The target is an HTH arsR-type domain-containing protein from a Planctomycetota bacterium.

Target sequence: MELDRLIHERVRLGIVSALAVNGSLTFTDLRSLLGTTDGNLSAHARRLEDAGYVLCRKTFEGRTPKTEYQLTDIGRQELNAYLNHMEAIIQATRD

Starting antibody Fv, with VH and VL each numbered sequentially: VH: QVHLVQSGAEVKKPGASVKVSCKASGYTFTYYAIHWVRQAPGQRLEWMGWILLAYGRTRYSQKFQDRVTITRDTSASTAYMELSSLRSEDTAVYYCALDSQVSPETEIMIWGQGTMVTVSS VL: DIVMTQSPDSLAVSLGERATINCKSSQNLVYYFDGKNALAWYQQKPGQPPKLLFYWASTRASGVPDRFSGSGSGTDFTLTISSLQAEDVAVYYCHQFYNPKSTFGGGTKVEIK

Predicted structure:
Amino acid sequence: MELDRLIHERVRLGIVSALAVNGSLTFTDLRSLLGTTDGNLSAHARRLEDAGYVLCRKTFEGRTPKTEYQLTDIGRQELNAYLNHMEAIIQATRD
Amino acid sequence: QVHLVQSGAEVKKPGASVKVSCKASGYTFTYYAIHWVRQAPGQRLEWMGWILLAYGRTRYSQKFQDRVTITRDTSASTAYMELSSLRSEDTAVYYCALDSQVSPETEIMIWGQGTMVTVSS
Amino acid sequence: DIVMTQSPDSLAVSLGERATINCKSSQNLVYYFDGKNALAWYQQKPGQPPKLLFYWASTRASGVPDRFSGSGSGTDFTLTISSLQAEDVAVYYCHQFYNPKSTFGGGTKVEIK
Repeated sequence: MELDRLIHERVRLGIVSALAVNGSLTFTDLRSLLGTTDGNLSAHARRLEDAGYVLCRKTFEGRTPKTEYQLTDIGRQELNAYLNHMEAIIQATRD
Repeated sequence: QVHLVQSGAEVKKPGASVKVSCKASGYTFTYYAIHWVRQAPGQRLEWMGWILLAYGRTRYSQKFQDRVTITRDTSASTAYMELSSLRSEDTAVYYCALDSQVSPETEIMIWGQGTMVTVSS
Repeated sequence: DIVMTQSPDSLAVSLGERATINCKSSQNLVYYFDGKNALAWYQQKPGQPPKLLFYWASTRASGVPDRFSGSGSGTDFTLTISSLQAEDVAVYYCHQFYNPKSTFGGGTKVEIK
């Protein structure tokens, strides 16, 4: 079984992992956590959204619009499958 | 509150196809998955696949992937399951079930009433 | 695929006595980030769709009587009915939702002895 190519990318793995730990995060939160550019974050987040791994919704902090992301149930399941595969690879190198 | 209403019972001959509908009432177009699960008389529940209503993305059970097609019509708030090349062992009740994709949703599935599909010559 | 194995296949219990249903998964159902077990229990009576009893292995769904309890972790899970009532006669299924391709156990039929 191959690693999930959507998740097996530095920025996208960072996005799904951060959301798994934190529930939901704004675009600004994710940018800060991942240390990437706006354009790069936006492009990778869109790929995850198009696959149904994350959802994106508009929220408001007072009257200020915020873009929030959260992991879907499918995204969480795919991340856990990815991690199981990575763990199996790591175990194989130790044998 | 979301309710799932399925199309009525069907009788089919071997080799035919069946298309079962599942309409969500009270459903606003949000990030939901519709699962299809069947149950032959006296048998276990058998997961067939799901569709993400917003994006149209699907996943299928390996057992059914060659014969099942799950689609949706967002304007009608309806998901469809089509099973082709029917055999007598496909006689079952077919359920749709709604799965909210938004954490921390506590319920895994809200079930439709079921659709009996009978395959006989 | 993750295989879910239930035991026993059927169970006859006297009214007011304890019923115990076991479920084993072929792999660990614990999510990496929150430690939760992606395991649910369903009750199904003839002619009805399944009814959710527990999710996350031990979290009670709304309206489920206190006599029901869910326990276990990892690969071994148990549904217990502490004092069987006539209305509890049903088939009980465990269900893994750990991976996108979910699977159900074979079911355990509970009857009155």

Every structure and every effect of an edit that follows is a computed prediction rather than a measurement.

We begin with VH Y31D, VH Q101M and VL N99L, which together seem to diminish predicted affinity sharply. Residues without a VH or VL label belong to the target. Before the edits, VH Y31 in CDR-H1 rests on L55, VH Q101 in CDR-H3 hydrogen-bonds to the backbone of D73 and I74, and VL N99 in CDR-L3 grazes Q77. Methionine cannot make those side-chain bonds, which may matter, but the variant has no reliable pose to inspect. The start remains our working design.

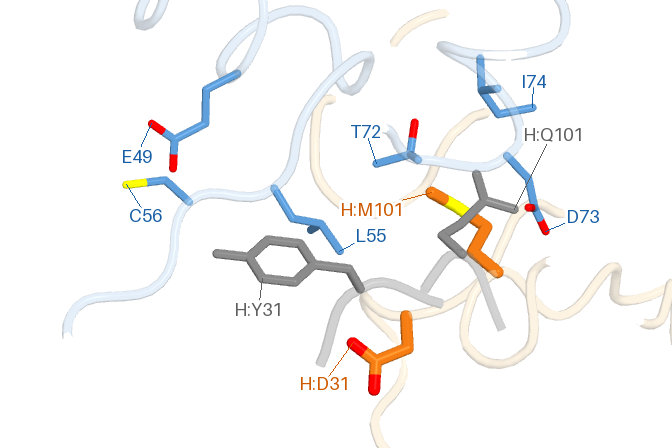
VH Q101M and VH Y31D near L55, T72, D73 and I74, with old side chains gray, new ones orange and target residues blue. The close-ups each come from a single predicted structure, whose polar contacts are dashed; the text counts only contacts that most of the models share.

Next come VH Y31F, VL Y31A and VL Y32I. So, this variant versus the working design: it is predicted to bind more weakly. The two VL tyrosines in CDR-L1 lie along a target helix, covering R76, N80 and L83, and VL Y32 hydrogen-bonds to N84 and E87. Smaller aliphatic side chains plausibly give up much of that, though again the pose is uncertain. We keep the start.

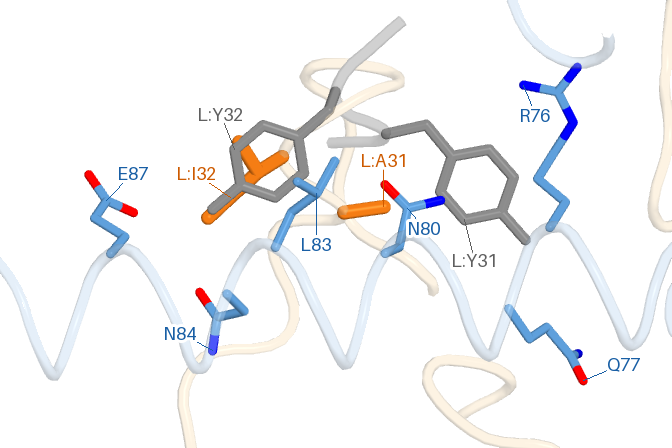
VL Y32I and VL Y31A beside R76, N80, L83, N84 and E87.

With VH A54K and VL N99L, the predicted grip on the target is tighter than before. VH position 54, in CDR-H2, makes no lasting contact either way. The leucine, however, settles against A81, a small nonpolar patch that suits it, and VH V102 picks up L55. Leucine is the likelier contributor, although it was also part of our first step and is never tested alone. Both edits enter the working design.

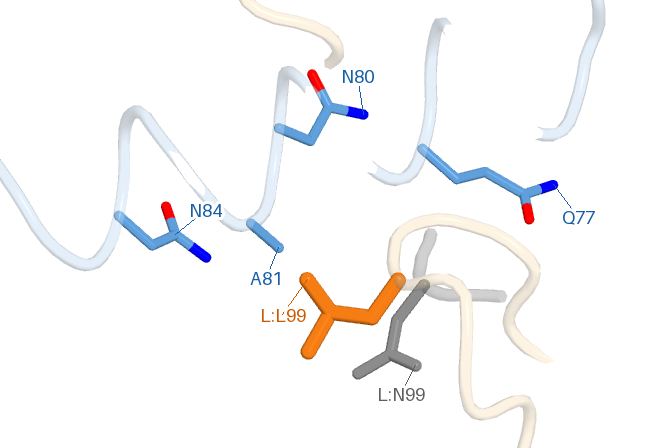
VL N99L near Q77, N80, A81 and N84.

Now VH Y55F, VH R57N and VL Y98H: the model says they weaken the interface. In CDR-H2, phenylalanine keeps the tyrosine's packing but has no hydroxyl for the backbone of E49. The asparagine trades the arginine's contacts with Y53 for contacts with A51, while the histidine in CDR-L3 preserves those with N80. That points tentatively to the CDR-H2 losses, and we keep none of the three.

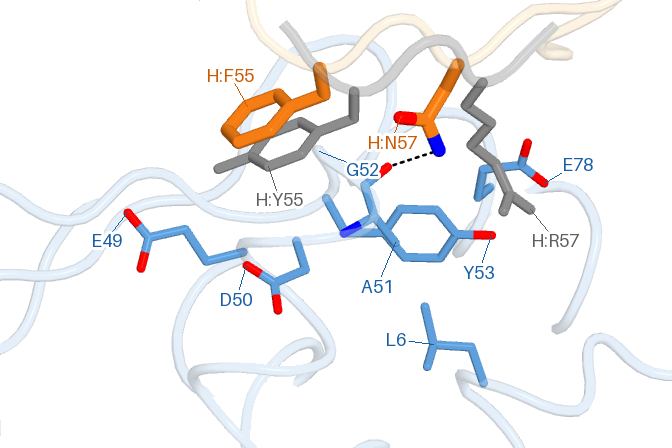
VH Y55F and VH R57N around E49, D50, A51, G52 and Y53.

VH Y31I, VL Q27H and VL A38Y seem to enhance predicted affinity. The isoleucine only brushes L55 and T72, so the explanation probably lies in CDR-L1. There, histidine hydrogen-bonds to N84, which glutamine hardly reached, and tyrosine fills out toward R76, where alanine touched nothing. VL Y32 and VL F33 lose some packing, including on L83, but all three edits go forward.

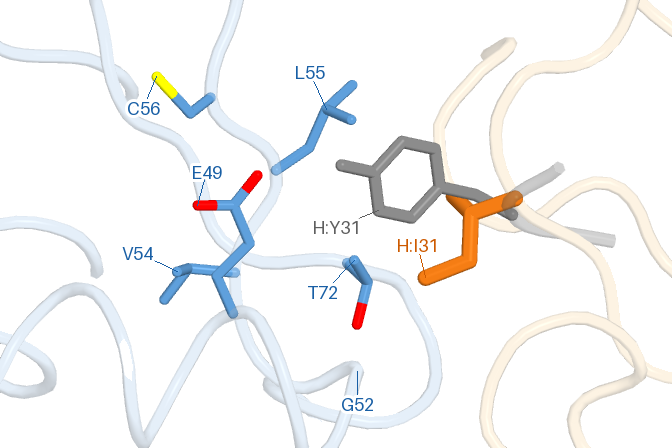
VH Y31I near L55 and T72.

The next step combines VH D99T, VL Y31F and VL F97N. Against the working design, this variant is expected to bind tighter. Threonine removes a negative charge that sat close to D73. Phenylalanine keeps R76 and N80 and adds A20 and L79, a nonpolar surface that fits a ring without a hydroxyl. In CDR-L3, the backbone at VL 97 now bonds to R76 as well as Q77. Any of these could help, and we adopt them all.

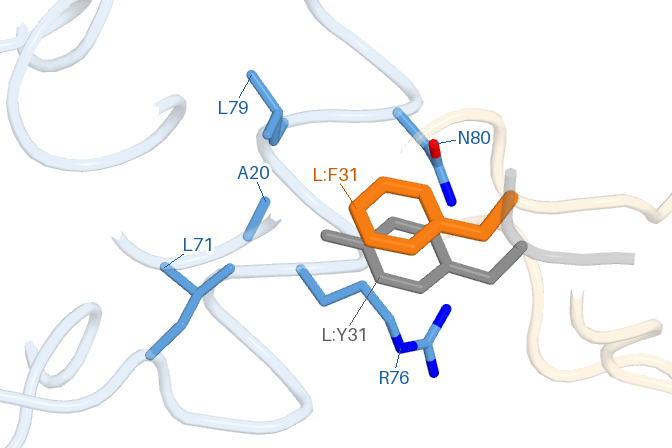
VL Y31F among A20, R76, L79 and N80.

After VH R57F, VL F33T and VL P100I, the modelled grip is far looser. VH R57 had been bonding to the backbone of A51, VL F33 covering A20, V21 and L79, and VL P100 sitting against Q77, E78 and A81. Threonine looks too small for that hydrophobic patch, but with no dependable pose we cannot apportion the loss. The working design stands.

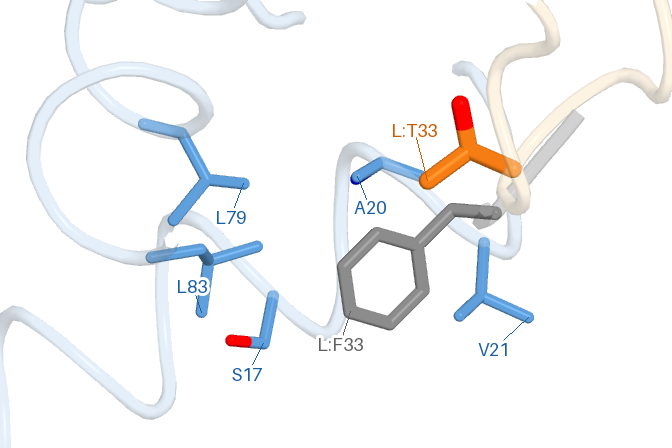
VL F33T, laid onto the earlier design's pose, near A20, V21 and L79.

For VH Y55R, VH Q101T and VL P100G, the model predicts a much weaker interface. Arginine forms a salt bridge with D50, but loses the E49 backbone bond and comes close to the positive R46. Threonine keeps the backbone pairing with D73 yet seems too short to reach I74. Glycine gives up nearly all of the proline's packing. We discard the set.

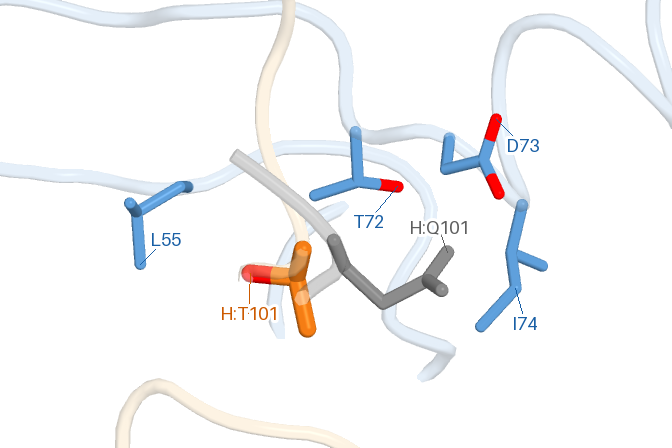
VH Q101T beside T72, D73 and I74.

VH Y55W, VH R59L and VL Y38L appear to lower predicted affinity. Tryptophan reproduces the tyrosine's contacts, and the VL leucine still touches R76. The clearest change is in CDR-H2, where VH 59 loses its salt bridge to E78. VH R57 takes over that bridge but leaves A51, so the substitute may come at a price. Nothing is carried forward.

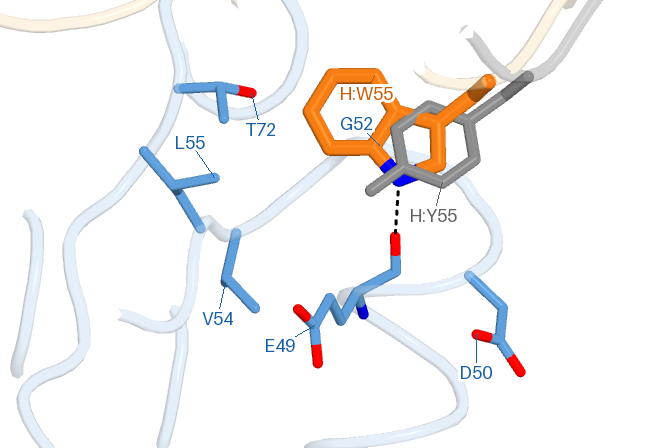
VH Y55W near E49, D50 and G52.

Take VL F33Y, VL L99N and VL P100A. How does the variant compare? It is predicted to bind more weakly. The tyrosine actually gains a hydrogen bond to S17 and packing on L83. But both CDR-L3 replacements let go of A81, alanine also leaves E78, and VL H27 loses N84. Those losses may outweigh the gains, and the working design stays.

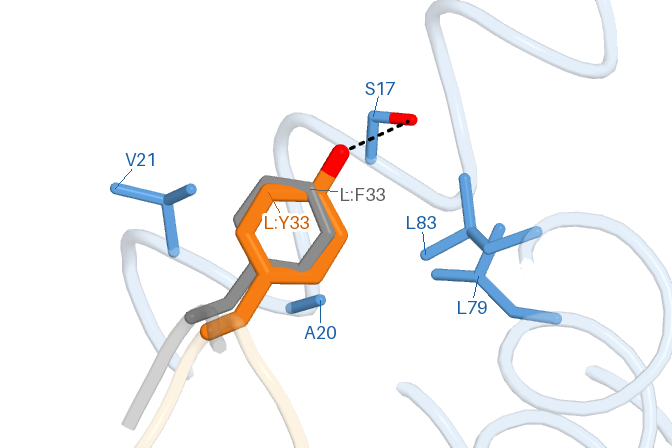
VL F33Y among S17, A20, V21, L79 and L83.

With VH Y55R, VL F31Y and VL P100Y, the computed grip is much looser than before. Arginine now bridges to both E49 and D50, so charge pairing does not appear to replace the ring's fit over G52. Restoring the hydroxyl at VL 31 goes with losing A20 and L79, while tyrosine at VL 100 still reaches E78 and A81. We leave these edits behind.

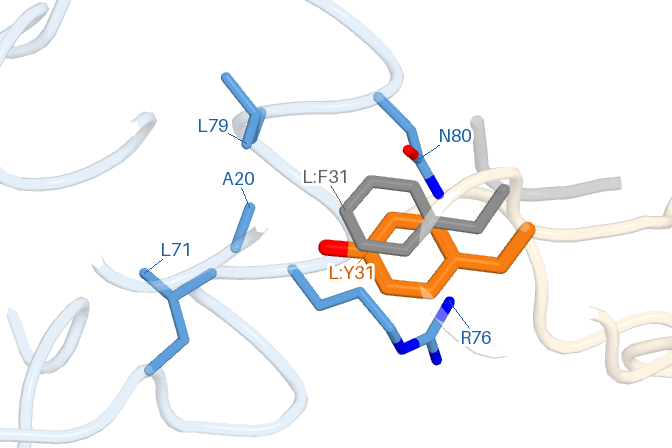
VL F31Y near A20, R76, L79 and N80.

Then VH L52F and VH R59F, both in CDR-H2: the model says they weaken the interface. Both rings touch I74, and the one at VH 52 adds G52. Once more, though, VH 59 loses its salt bridge, VH R57 moves from A51 to E78, and VL P100 slips off A81. Seeing that pattern twice suggests that E78 is best served by arginine at VH 59. We keep the working design.

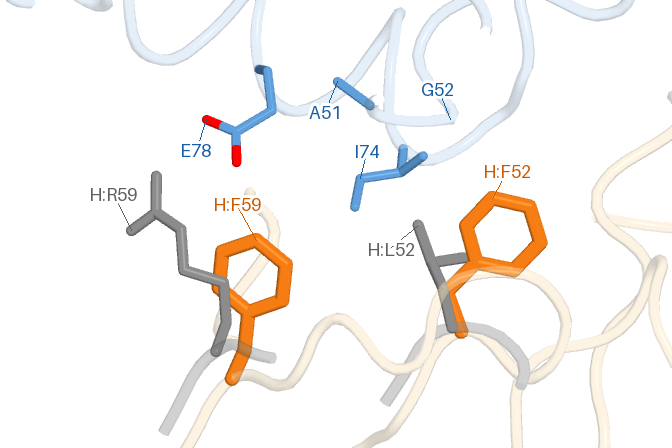
VH L52F and VH R59F around G52, I74 and E78.

VH S103E, VH T106F and VL P100D seem to reduce modelled affinity. The two CDR-H3 positions keep their contacts, a light touch on Q70 and packing on D73. Aspartate, however, puts a negative charge next to E78 and loses the packing on Q77 and A81. Repulsion is a reasonable suspect, and these edits are dropped.

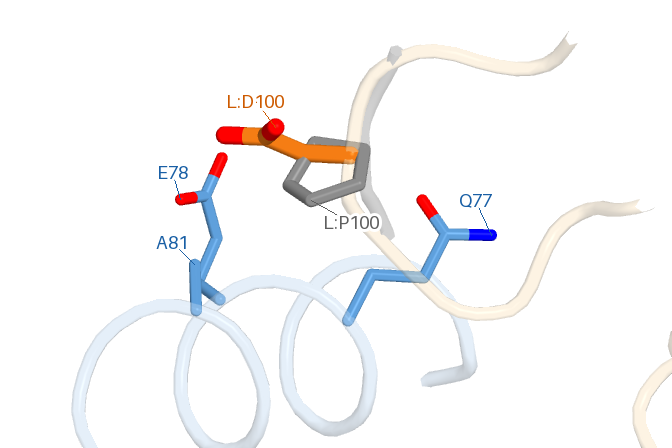
VL P100D beside Q77, E78 and A81.

Next are VL Y38A and VL N97Y. Set against the working design, the variant is expected to bind less tightly. Both edits take something from R76: alanine no longer reaches it, and the backbone at VL 97 keeps only its bond to Q77. VL F31 also comes off A20 and L79, so these neighbors may support one another. Neither edit stays.

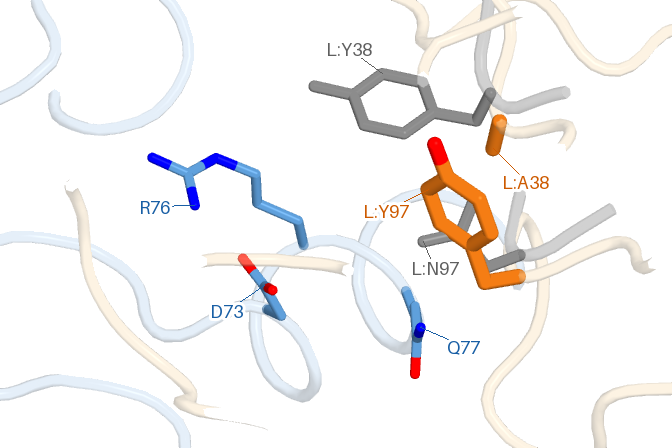
VL N97Y and VL Y38A near D73, R76 and Q77.

Under VH Y55R, VL L99N and VL P100G, the predicted grip loosens greatly. Arginine again pairs with D50 while abandoning G52 and the E49 backbone. Asparagine holds A81 but not N80, and glycine offers just a backbone bond to Q77. Two well-packed spots appear to erode at once, so the working design is unchanged.

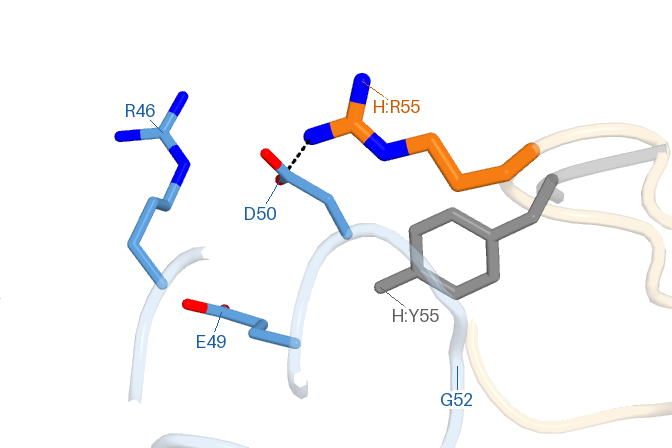
VH Y55R among R46, E49, D50 and G52.

For VH Y55N, VL L99N and VL K101P, the model predicts a greatly weakened interface. The asparagines find hydrogen bonds, to the D50 backbone and to N80 respectively, but lose the packing of the tyrosine and leucine. VH V102 also leaves L55 and Q70. VL 101, in CDR-L3, makes no steady contact before or after, so contacts cannot tell us its role. We set this variant aside.

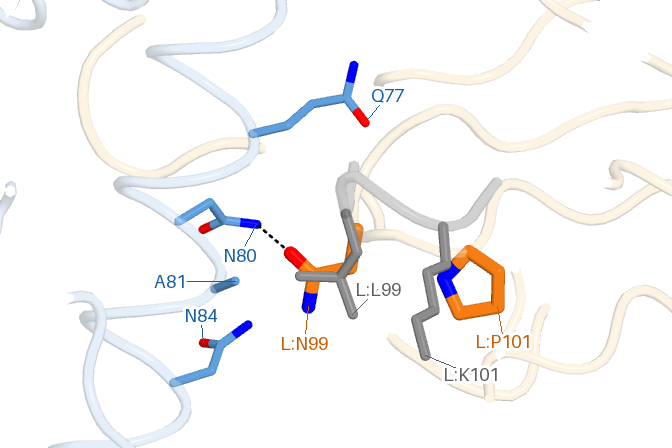
VL L99N and VL K101P near Q77, N80, A81 and N84.

The best design overall is therefore the one from step six, with a confidently modelled interface and predicted binding far better than the start. It carries VH Y31I, A54K and D99T, plus VL Q27H, Y31F, A38Y, F97N and N99L.

Final sequence: VH: QVHLVQSGAEVKKPGASVKVSCKASGYTFTIYAIHWVRQAPGQRLEWMGWILLKYGRTRYSQKFQDRVTITRDTSASTAYMELSSLRSEDTAVYYCALTSQVSPETEIMIWGQGTMVTVSS VL: DIVMTQSPDSLAVSLGERATINCKSSHNLVFYFDGKNYLAWYQQKPGQPPKLLFYWASTRASGVPDRFSGSGSGTDFTLTISSLQAEDVAVYYCHQNYLPKSTFGGGTKVEIK

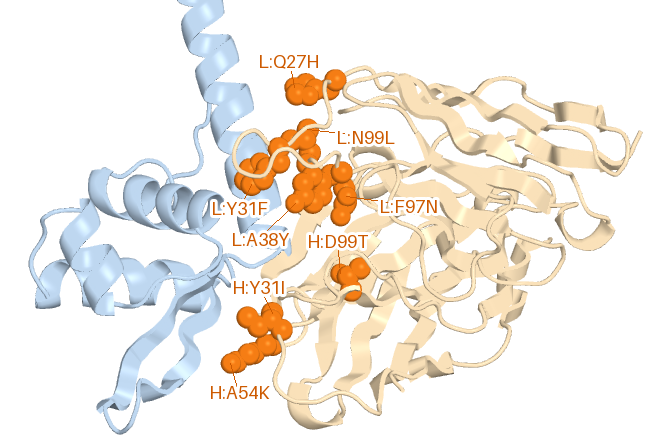
The final complex, with the target pale blue, the binder pale orange and side chains that differ from the start as orange spheres.

So what does this target want? Because the edits came in groups, the advice for each position is an inference. The predictions favor covering the helix from D73 to N84 and its neighboring nonpolar patch. That means aromatic rings at VL 31 and 33 over A20, V21 and L79, tyrosine at VL 38 against R76, and histidine at VL 27 for N84. In CDR-L3, they favor asparagine at VL 97 and tyrosine at VL 98 for backbone bonds, followed by leucine and proline packed around A81.

On VH, they favor W50 and L52 against the target's I74, and Q101 reaching the backbone there. VH Y55 supplies both a ring over G52 and a donor for the E49 backbone, while VH R57 holds A51 and Y53 and VH R59 pairs with E78. They disfavor acids at VH 99 or VL 100, beside the target's D73 and E78, as well as losing the VH 59 salt bridge or exchanging snug packing at VH 55 and VL 99 for polar contacts alone.